# Nanobody variants against the DCD domain of soybean NRP-A

The target is the DCD domain of the DCD domain-containing protein NRP-A from Glycine max.

Target sequence: ETIGGYIFVCNNDTMAENLQRQLFGLPPRYRDSVRTITPGLPIFLYNYSTHQLHGIFEAASFGGSNIDPTAWEDKKCPGESRFPAQVQVITRKVCEPLEEDSFRPILHHYDGPKFRLELSVPEALSLLDIFAN

Starting nanobody sequence: EVQLVESGGGVVQPGRSLRLSCAASGFTIREYDMHWVRQAPGKGLEWIGNILGSGRTKYNPSLKSLVTISRDDSTNTLYLQMNSLRAEDTAIYYCARSIFWDDALDYWGKGTLVTVSS

Structure prediction before any mutation:
Amino acid sequence: ETIGGYIFVCNNDTMAENLQRQLFGLPPRYRDSVRTITPGLPIFLYNYSTHQLHGIFEAASFGGSNIDPTAWEDKKCPGESRFPAQVQVITRKVCEPLEEDSFRPILHHYDGPKFRLELSVPEALSLLDIFAN
Amino acid sequence: EVQLVESGGGVVQPGRSLRLSCAASGFTIREYDMHWVRQAPGKGLEWIGNILGSGRTKYNPSLKSLVTISRDDSTNTLYLQMNSLRAEDTAIYYCARSIFWDDALDYWGKGTLVTVSS
């Protein structure tokens, strides 16, 4: 099973922790999808508050569950992250963030504001091309 | 630490209006989708509606004309306005937060009891 890239999501409350930890996380429902991430895969970070896509990152680890269980720890379940579908990342290239109008046409959208976070190879290549410009 | 505290419940006469408050701490309320849910005695949970981070609201169709959800970002507080209360509106009213990019409710208040009684 081959994917071309992955988008992780944050908001203004969580973005700094994602970047400081060099660890991106998603809710539990994404565990299986995130496990398909392999080192070197292009990774992007979407800020839901600003509607901007940040990049270019890349996976520094395999995707996994609770790589750092203290990251976004759930008080009710100590030792378990609220965003347990995780991957370690490094910055591949520091780029200006993309505004949603520029990247939205590339992505696969559902009903409402959400889009598919797992990127096909063509989708990932298209995003990389936009960041290069 | 995330915390949600409801207030404004109590005994109210039928036909009256009531506004419930939900004070949020440990997070910025406009960064998340916020919900009101109620549970009448002996019944299951009933979703009342939500307010999205953008400010848009959605309501349970059966309650749409009777309720209004609003938010004050400067005080980090969620509100539920209820009008024309009837005995069937007797319930514990909860506020809750959605995990962003998910529909699951991750934090709940302890609830506030509203009793509609003559």
């Amino acid at each position: 099973e081959t994917i071309g890239g992955y988008i992780f999501v944050c908001n203004n409350d969580t973005m700094a922790e994602n970047l400081q930890r060099q660890l991106f996380g998603l809710p539990p429902r994404y565990r299986d999808s995130v496990r398909t991430i392999t080192p070197g895969l292009p990774i992007f970070l979407y800020n839901y508050s600003t509607h901007q896509l940040h990049g270019i990152f890349e996976a520094a680890s395999f995707g996994g569950s609770n790589i750092d269980p203290t990251a976004w720890e759930d008080k009710k379940c100590p030792g378990e992250s609220r965003f347990p579908a995780q991957v370690q990342v490094i910055t591949r290239k520091v780029c200006e963030p993309l505004e949603e109008d520029s990247f939205r046409p590339i992505l696969h959208h559902y009903d409402g504001p959400k889009f598919r976070l797992e990127l096909s190879v063509p989708e990932a290549l298209s995003l990389l091309d936009i960041f290069a410009n | 630490e995330v915390q949600l505290v409801e207030s404004g419940g109590g005994v109210v006469q039928p036909g009256r209006s009531l506004r419930l408050s939900c004070a949020a701490s440990g997070f910025t309320i406009r960064e998340y989708d916020m919900h009101w849910v109620r549970q009448a005695p002996g019944k299951g949970l009933e979703w009342i509606g939500n307010i999205l981070g953008s400010g848009r609201t959605k309501y349970n169709p059966s309650l749409k004309s009777l309720v209004t959800i609003s938010r004050d970002d400067s005080t980090n507080t969620l509100y539920l306005q209820m009008n024309s209360l009837r005995a069937e509106d007797t319930a514990i009213y909860y506020c809750a937060r959605s995990i962003f990019w998910d529909d699951a409710l991750d934090y709940w208040g302890k609830g506030t009891l509203v009793t509609v009684s003559s």

All structures and binding outcomes described here are computational predictions, and none has been measured.

(1) Trp101→Tyr is predicted to bind worse than the starting nanobody, which remains the template, the best design so far. In CDR3, Trp101 lies against target Val9, Tyr30, Tyr46, Tyr48, Lys114, Phe115 and Leu117, and its backbone hydrogen-bonds to Tyr30. The variant cannot be placed reliably, so it is only an inference that the smaller ring fills this largely hydrophobic site less well in the starting loop.

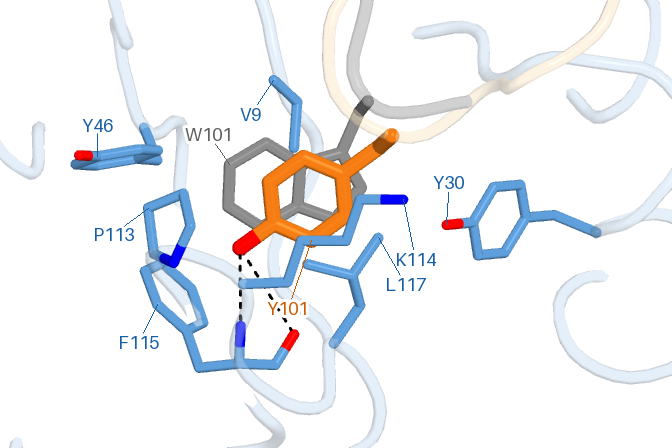
Trp101→Tyr, with the old side chain in gray, the new one in orange, and target residues including Val9, Tyr30 and Phe115 in blue. Dashes in these pictures mark polar contacts in a single prediction; some don't hold up in repeat predictions, and the text doesn't count them.

(2) With Ile99→Leu, the modelled interface deteriorates and the template is unchanged. Ile99 in CDR3 rests against target Phe83, while the leucine variant has no dependable binding geometry. Since the side chains match in size and are both hydrophobic, the difference probably lies in their shape.

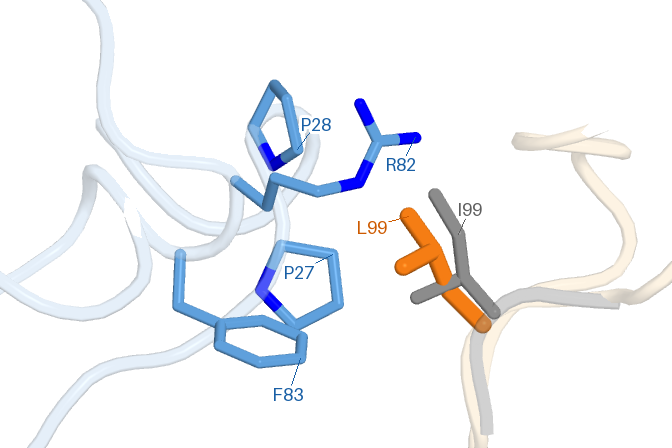
Ile99→Leu near target Pro27, Pro28, Arg82 and Phe83.

(3) Glu31→Arg + Asp106→Glu + Tyr107→Gln underperforms in silico and is set aside. In the template, Glu31 of CDR1 hydrogen-bonds to target Asn11, Asn12 and Ser49. Target Arg82 forms a salt bridge with CDR3 Asp106 and a hydrogen bond with the adjoining Tyr107. Either the charge reversal or the lost ring could disturb these contacts, but the variant's placement is uncertain and no single mutation can be blamed.

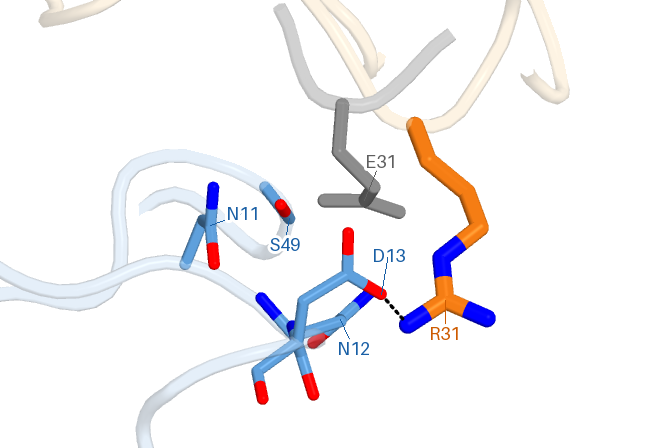
Glu31→Arg beside target Asn11, Asn12, Asp13 and Ser49.

(4) Glu31→Asp + Phe100→Pro + Trp101→Tyr is a far better predicted binder and becomes the template. The shorter Asp31 keeps hydrogen bonds to target Asn11 and Ser49 but loses Asn12 and sits near the like-charged Asp13. Pro100 meets target Tyr48, whereas Phe100 touches Val9. Tyr101 retains much of the tryptophan's site and adds a hydrogen bond to the backbone of target Phe115. The salt bridge with target Lys114 passes from binder Asp103 to Asp33, and the backbone of binder Asp106 bonds to target Lys76. Because Tyr101 alone is unfavorable, the gain depends on at least one accompanying mutation. Proline may restrain the loop in a shape that suits tyrosine.

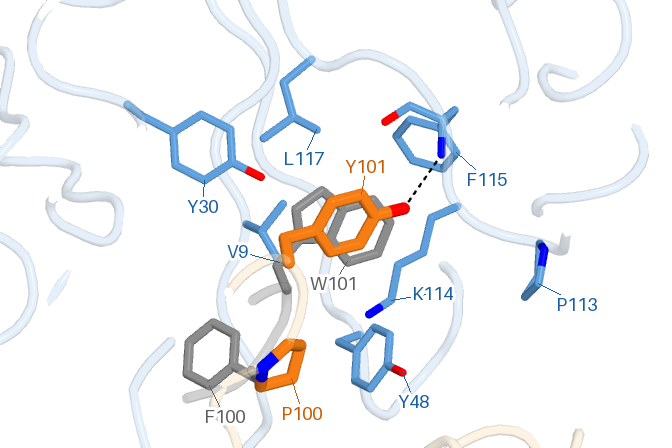
Phe100→Pro + Trp101→Tyr among target residues including Val9, Tyr30, Tyr48 and Phe115.

(5) The modelled interface improves with Ile99→Trp, which is carried forward. Where isoleucine reaches only target Phe83, tryptophan also spans Val9, Cys10 and Pro27, although binder Asp33 loses some packing against target Tyr48. The broad indole plausibly covers a nonpolar patch that isoleucine and leucine are too small to fill.

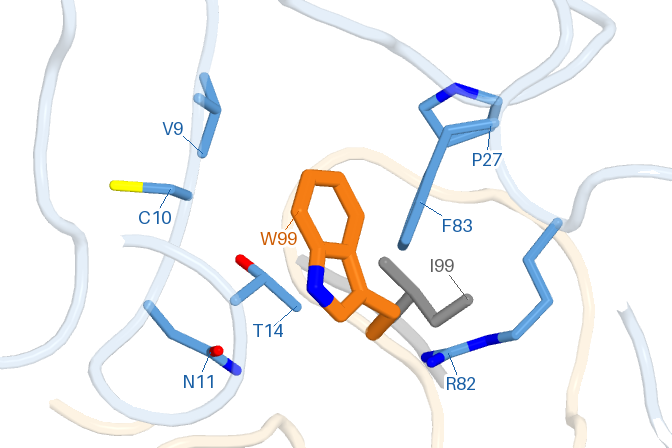
Ile99→Trp with target residues including Val9, Cys10, Pro27 and Phe83.

(6) Phe27→Lys + Asp33→Tyr + Tyr101→Leu is predicted to bind far worse, so the template stands. Binder Phe27 in CDR1 only grazes target Asp13, but Asp33 hydrogen-bonds to target Tyr48 and pairs with Lys114. No trustworthy complex emerges for the variant. Removing the charge at 33 or the phenolic ring at 101 could explain the decline, as could lysine unsettling CDR1.

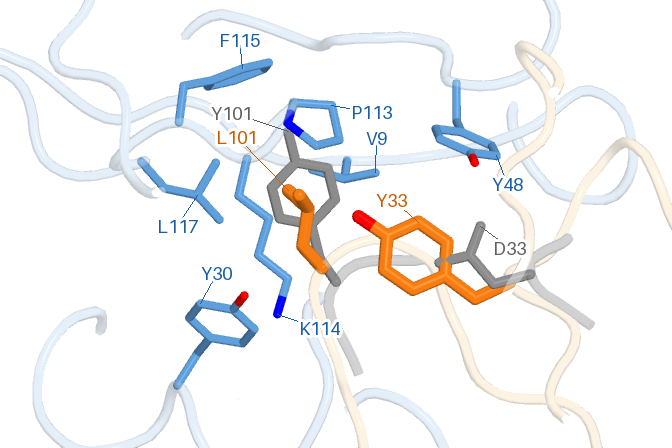
Asp33→Tyr + Tyr101→Leu near target residues including Tyr48, Lys114 and Phe115.

(7) Asp106→Gln leaves predicted binding essentially unchanged and is not retained. Both residues hydrogen-bond to target Lys76 through their backbone, which probably explains why the side chain matters little. Binder Trp99 makes added contact with target Asn11 and Thr14, without evident benefit.

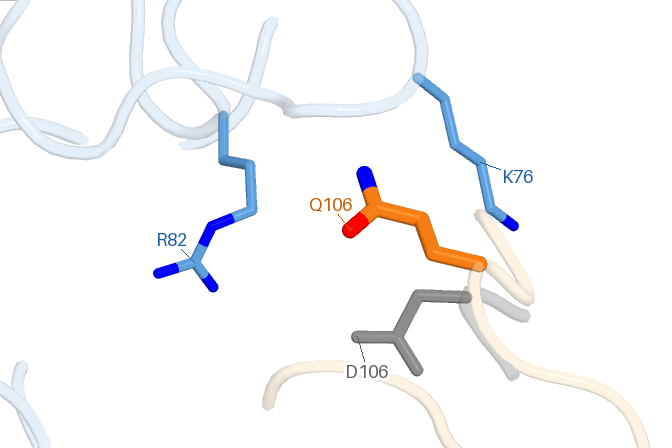
Asp106→Gln beside target Lys76 and Arg82.

(8) Gly53→Ser gives a poorer predicted binder, and the template keeps its glycine. This CDR2 position exchanges a backbone hydrogen bond to target Tyr48 for simple contact with that residue. Even a small side chain may push the backbone out of bonding position. Gains elsewhere, including a hydrogen bond from binder Arg30 to the backbone of target Ser49, do not compensate.

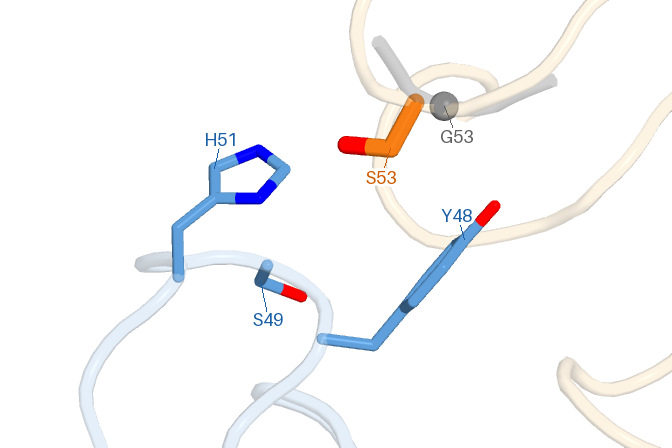
Gly53→Ser next to target Tyr48, Ser49 and His51.

(9) Asp31→Asn + Asp33→Trp + Arg56→Lys underperforms by a wide margin in silico and is discarded. Asn31 preserves the hydrogen bonds to target Asn11 and Ser49 while removing the like charge near Asp13. Trp33 still bonds to target Tyr48 but can only lean against Lys114, without a salt bridge. In CDR2, Lys56 gives up the arginine's contact with target Pro113. Binder Asp103 now pairs with Lys114, but Trp99 leaves target Val9 and Tyr101 leaves Tyr48. Bulk and lost charge at 33 are plausible causes, though neither is isolated.

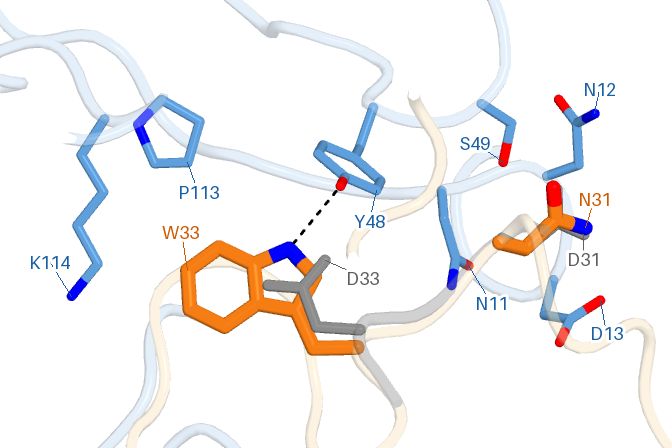
Asp31→Asn + Asp33→Trp with target residues including Asn11, Tyr48, Ser49 and Lys114.

(10) With Lys58→Arg + Trp99→Phe + Pro100→Phe, the modelled interface deteriorates sharply, leaving the template in place. Lys58 in CDR2 forms a salt bridge with target Asp111, whereas Arg58 lies near the positive Lys114. Phe99 loses target Val9 and Pro27, and Phe100 spreads over Val9, Cys10, Asn11 and Tyr48. Binder Asp33 loses its salt bridge, and the backbone bond of Tyr101 moves from target Tyr30 to Arg29. This suggests a less favorable seating of CDR3, although the mutations' effects cannot be separated.

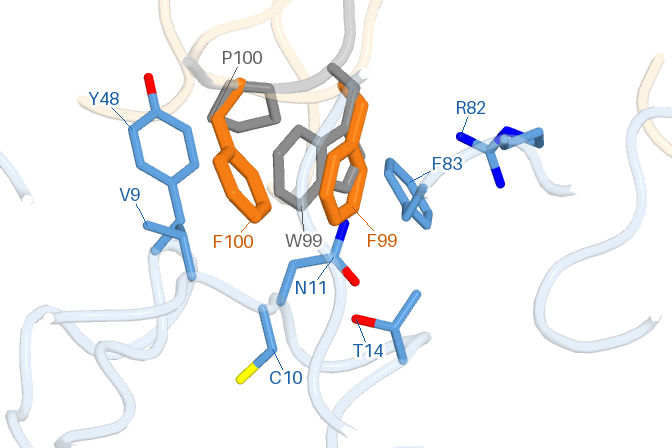
Trp99→Phe + Pro100→Phe among target residues including Val9, Cys10, Tyr48 and Phe83.

(11) Leu52→Met performs about as well as the template in silico and is not adopted. Leucine in CDR2 touches target Pro113 and Lys114, and methionine only Pro113. Binder Lys58 gains a hydrogen bond to the backbone of target Asp111, while Trp99 loses target Cys10. These small changes may offset one another.

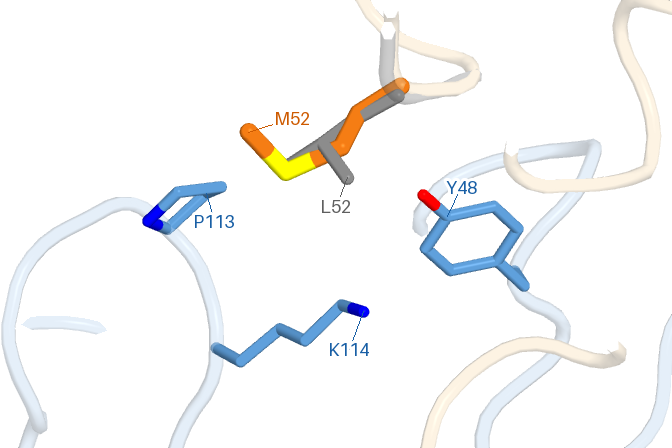
Leu52→Met near target Tyr48, Pro113 and Lys114.

(12) Asp102→Phe is a far poorer predicted binder and is dropped. Asp102 in CDR3 sits against target Pro27, a modest contact that does not by itself explain so large an effect. The variant yields no reliable arrangement from which to read new contacts.

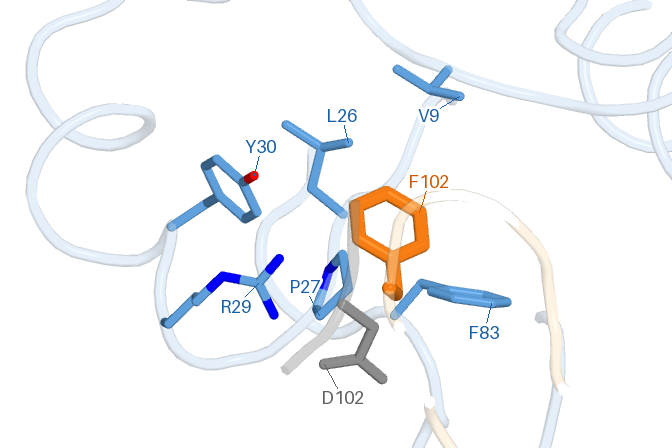
Asp102→Phe with target residues including Pro27, Arg29 and Tyr30.

(13) Asp102→Tyr is also predicted to bind far worse, and aspartate stays. Tyrosine extends from target Pro27 across Pro28, Arg29 and Tyr30 and hydrogen-bonds to the Arg29 backbone. However, binder Asp33 loses its salt bridge with target Lys114, and Tyr101 loses target Val9. Both aromatic replacements fare badly, suggesting that this position needs small size or negative charge, and that extra local contact can come at the expense of the wider interface.

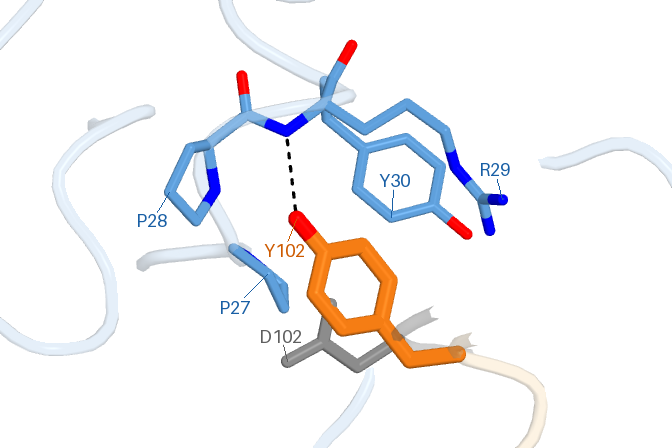
Asp102→Tyr alongside target Pro27, Pro28, Arg29 and Tyr30.

(14) Arg56→Tyr slightly outperforms the template in silico and is retained. Tyrosine keeps the arginine's contact with target Pro113 and extends it to Gly112. A flat ring may lie against this glycine-proline stretch a little better than a flexible, charged chain.

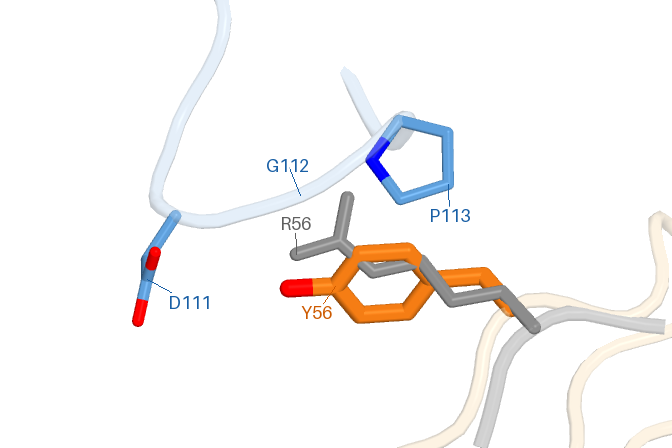
Arg56→Tyr beside target Asp111, Gly112 and Pro113.

The best design overall carries Glu31→Asp + Arg56→Tyr + Ile99→Trp + Phe100→Pro + Trp101→Tyr. It is predicted to bind far better than the starting nanobody, and its interface is modelled with confidence.

Final nanobody sequence: EVQLVESGGGVVQPGRSLRLSCAASGFTIRDYDMHWVRQAPGKGLEWIGNILGSGYTKYNPSLKSLVTISRDDSTNTLYLQMNSLRAEDTAIYYCARSWPYDDALDYWGKGTLVTVSS

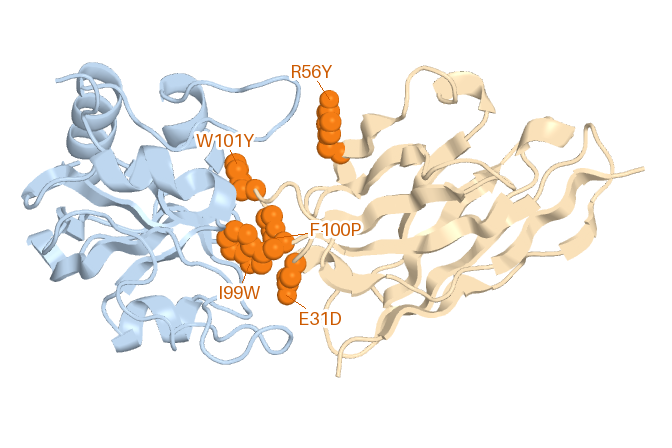
The final complex, with the target in pale blue, the binder in pale orange and the side chains that differ from the start as orange spheres.

The predictions favor an interface centered on CDR3. Binder position 99 suits a large aromatic residue, with tryptophan covering target Val9, Cys10, Leu26, Pro27 and Phe83. Pro100 meets target Tyr48, and Tyr101 combines ring packing with a hydrogen bond to the target's Phe115 backbone. That pair is supported only as a set with Asp31, which bonds to target Asn11 and Ser49.

Around this center, the favored models have an acidic residue at 33 facing target Lys114, glycine at 53 against target Tyr48, aspartate at 102 beside target Pro27 and, by a slight margin, tyrosine at 56 over target Gly112 and Pro113. Methionine at 52 and glutamine at 106 are tolerated. The predictions argue against aromatic rings at 102, serine at 53, leucine at 99 and tyrosine at 101 introduced alone. They also disfavor bulky replacements at 33, although that evidence comes only from combined mutations.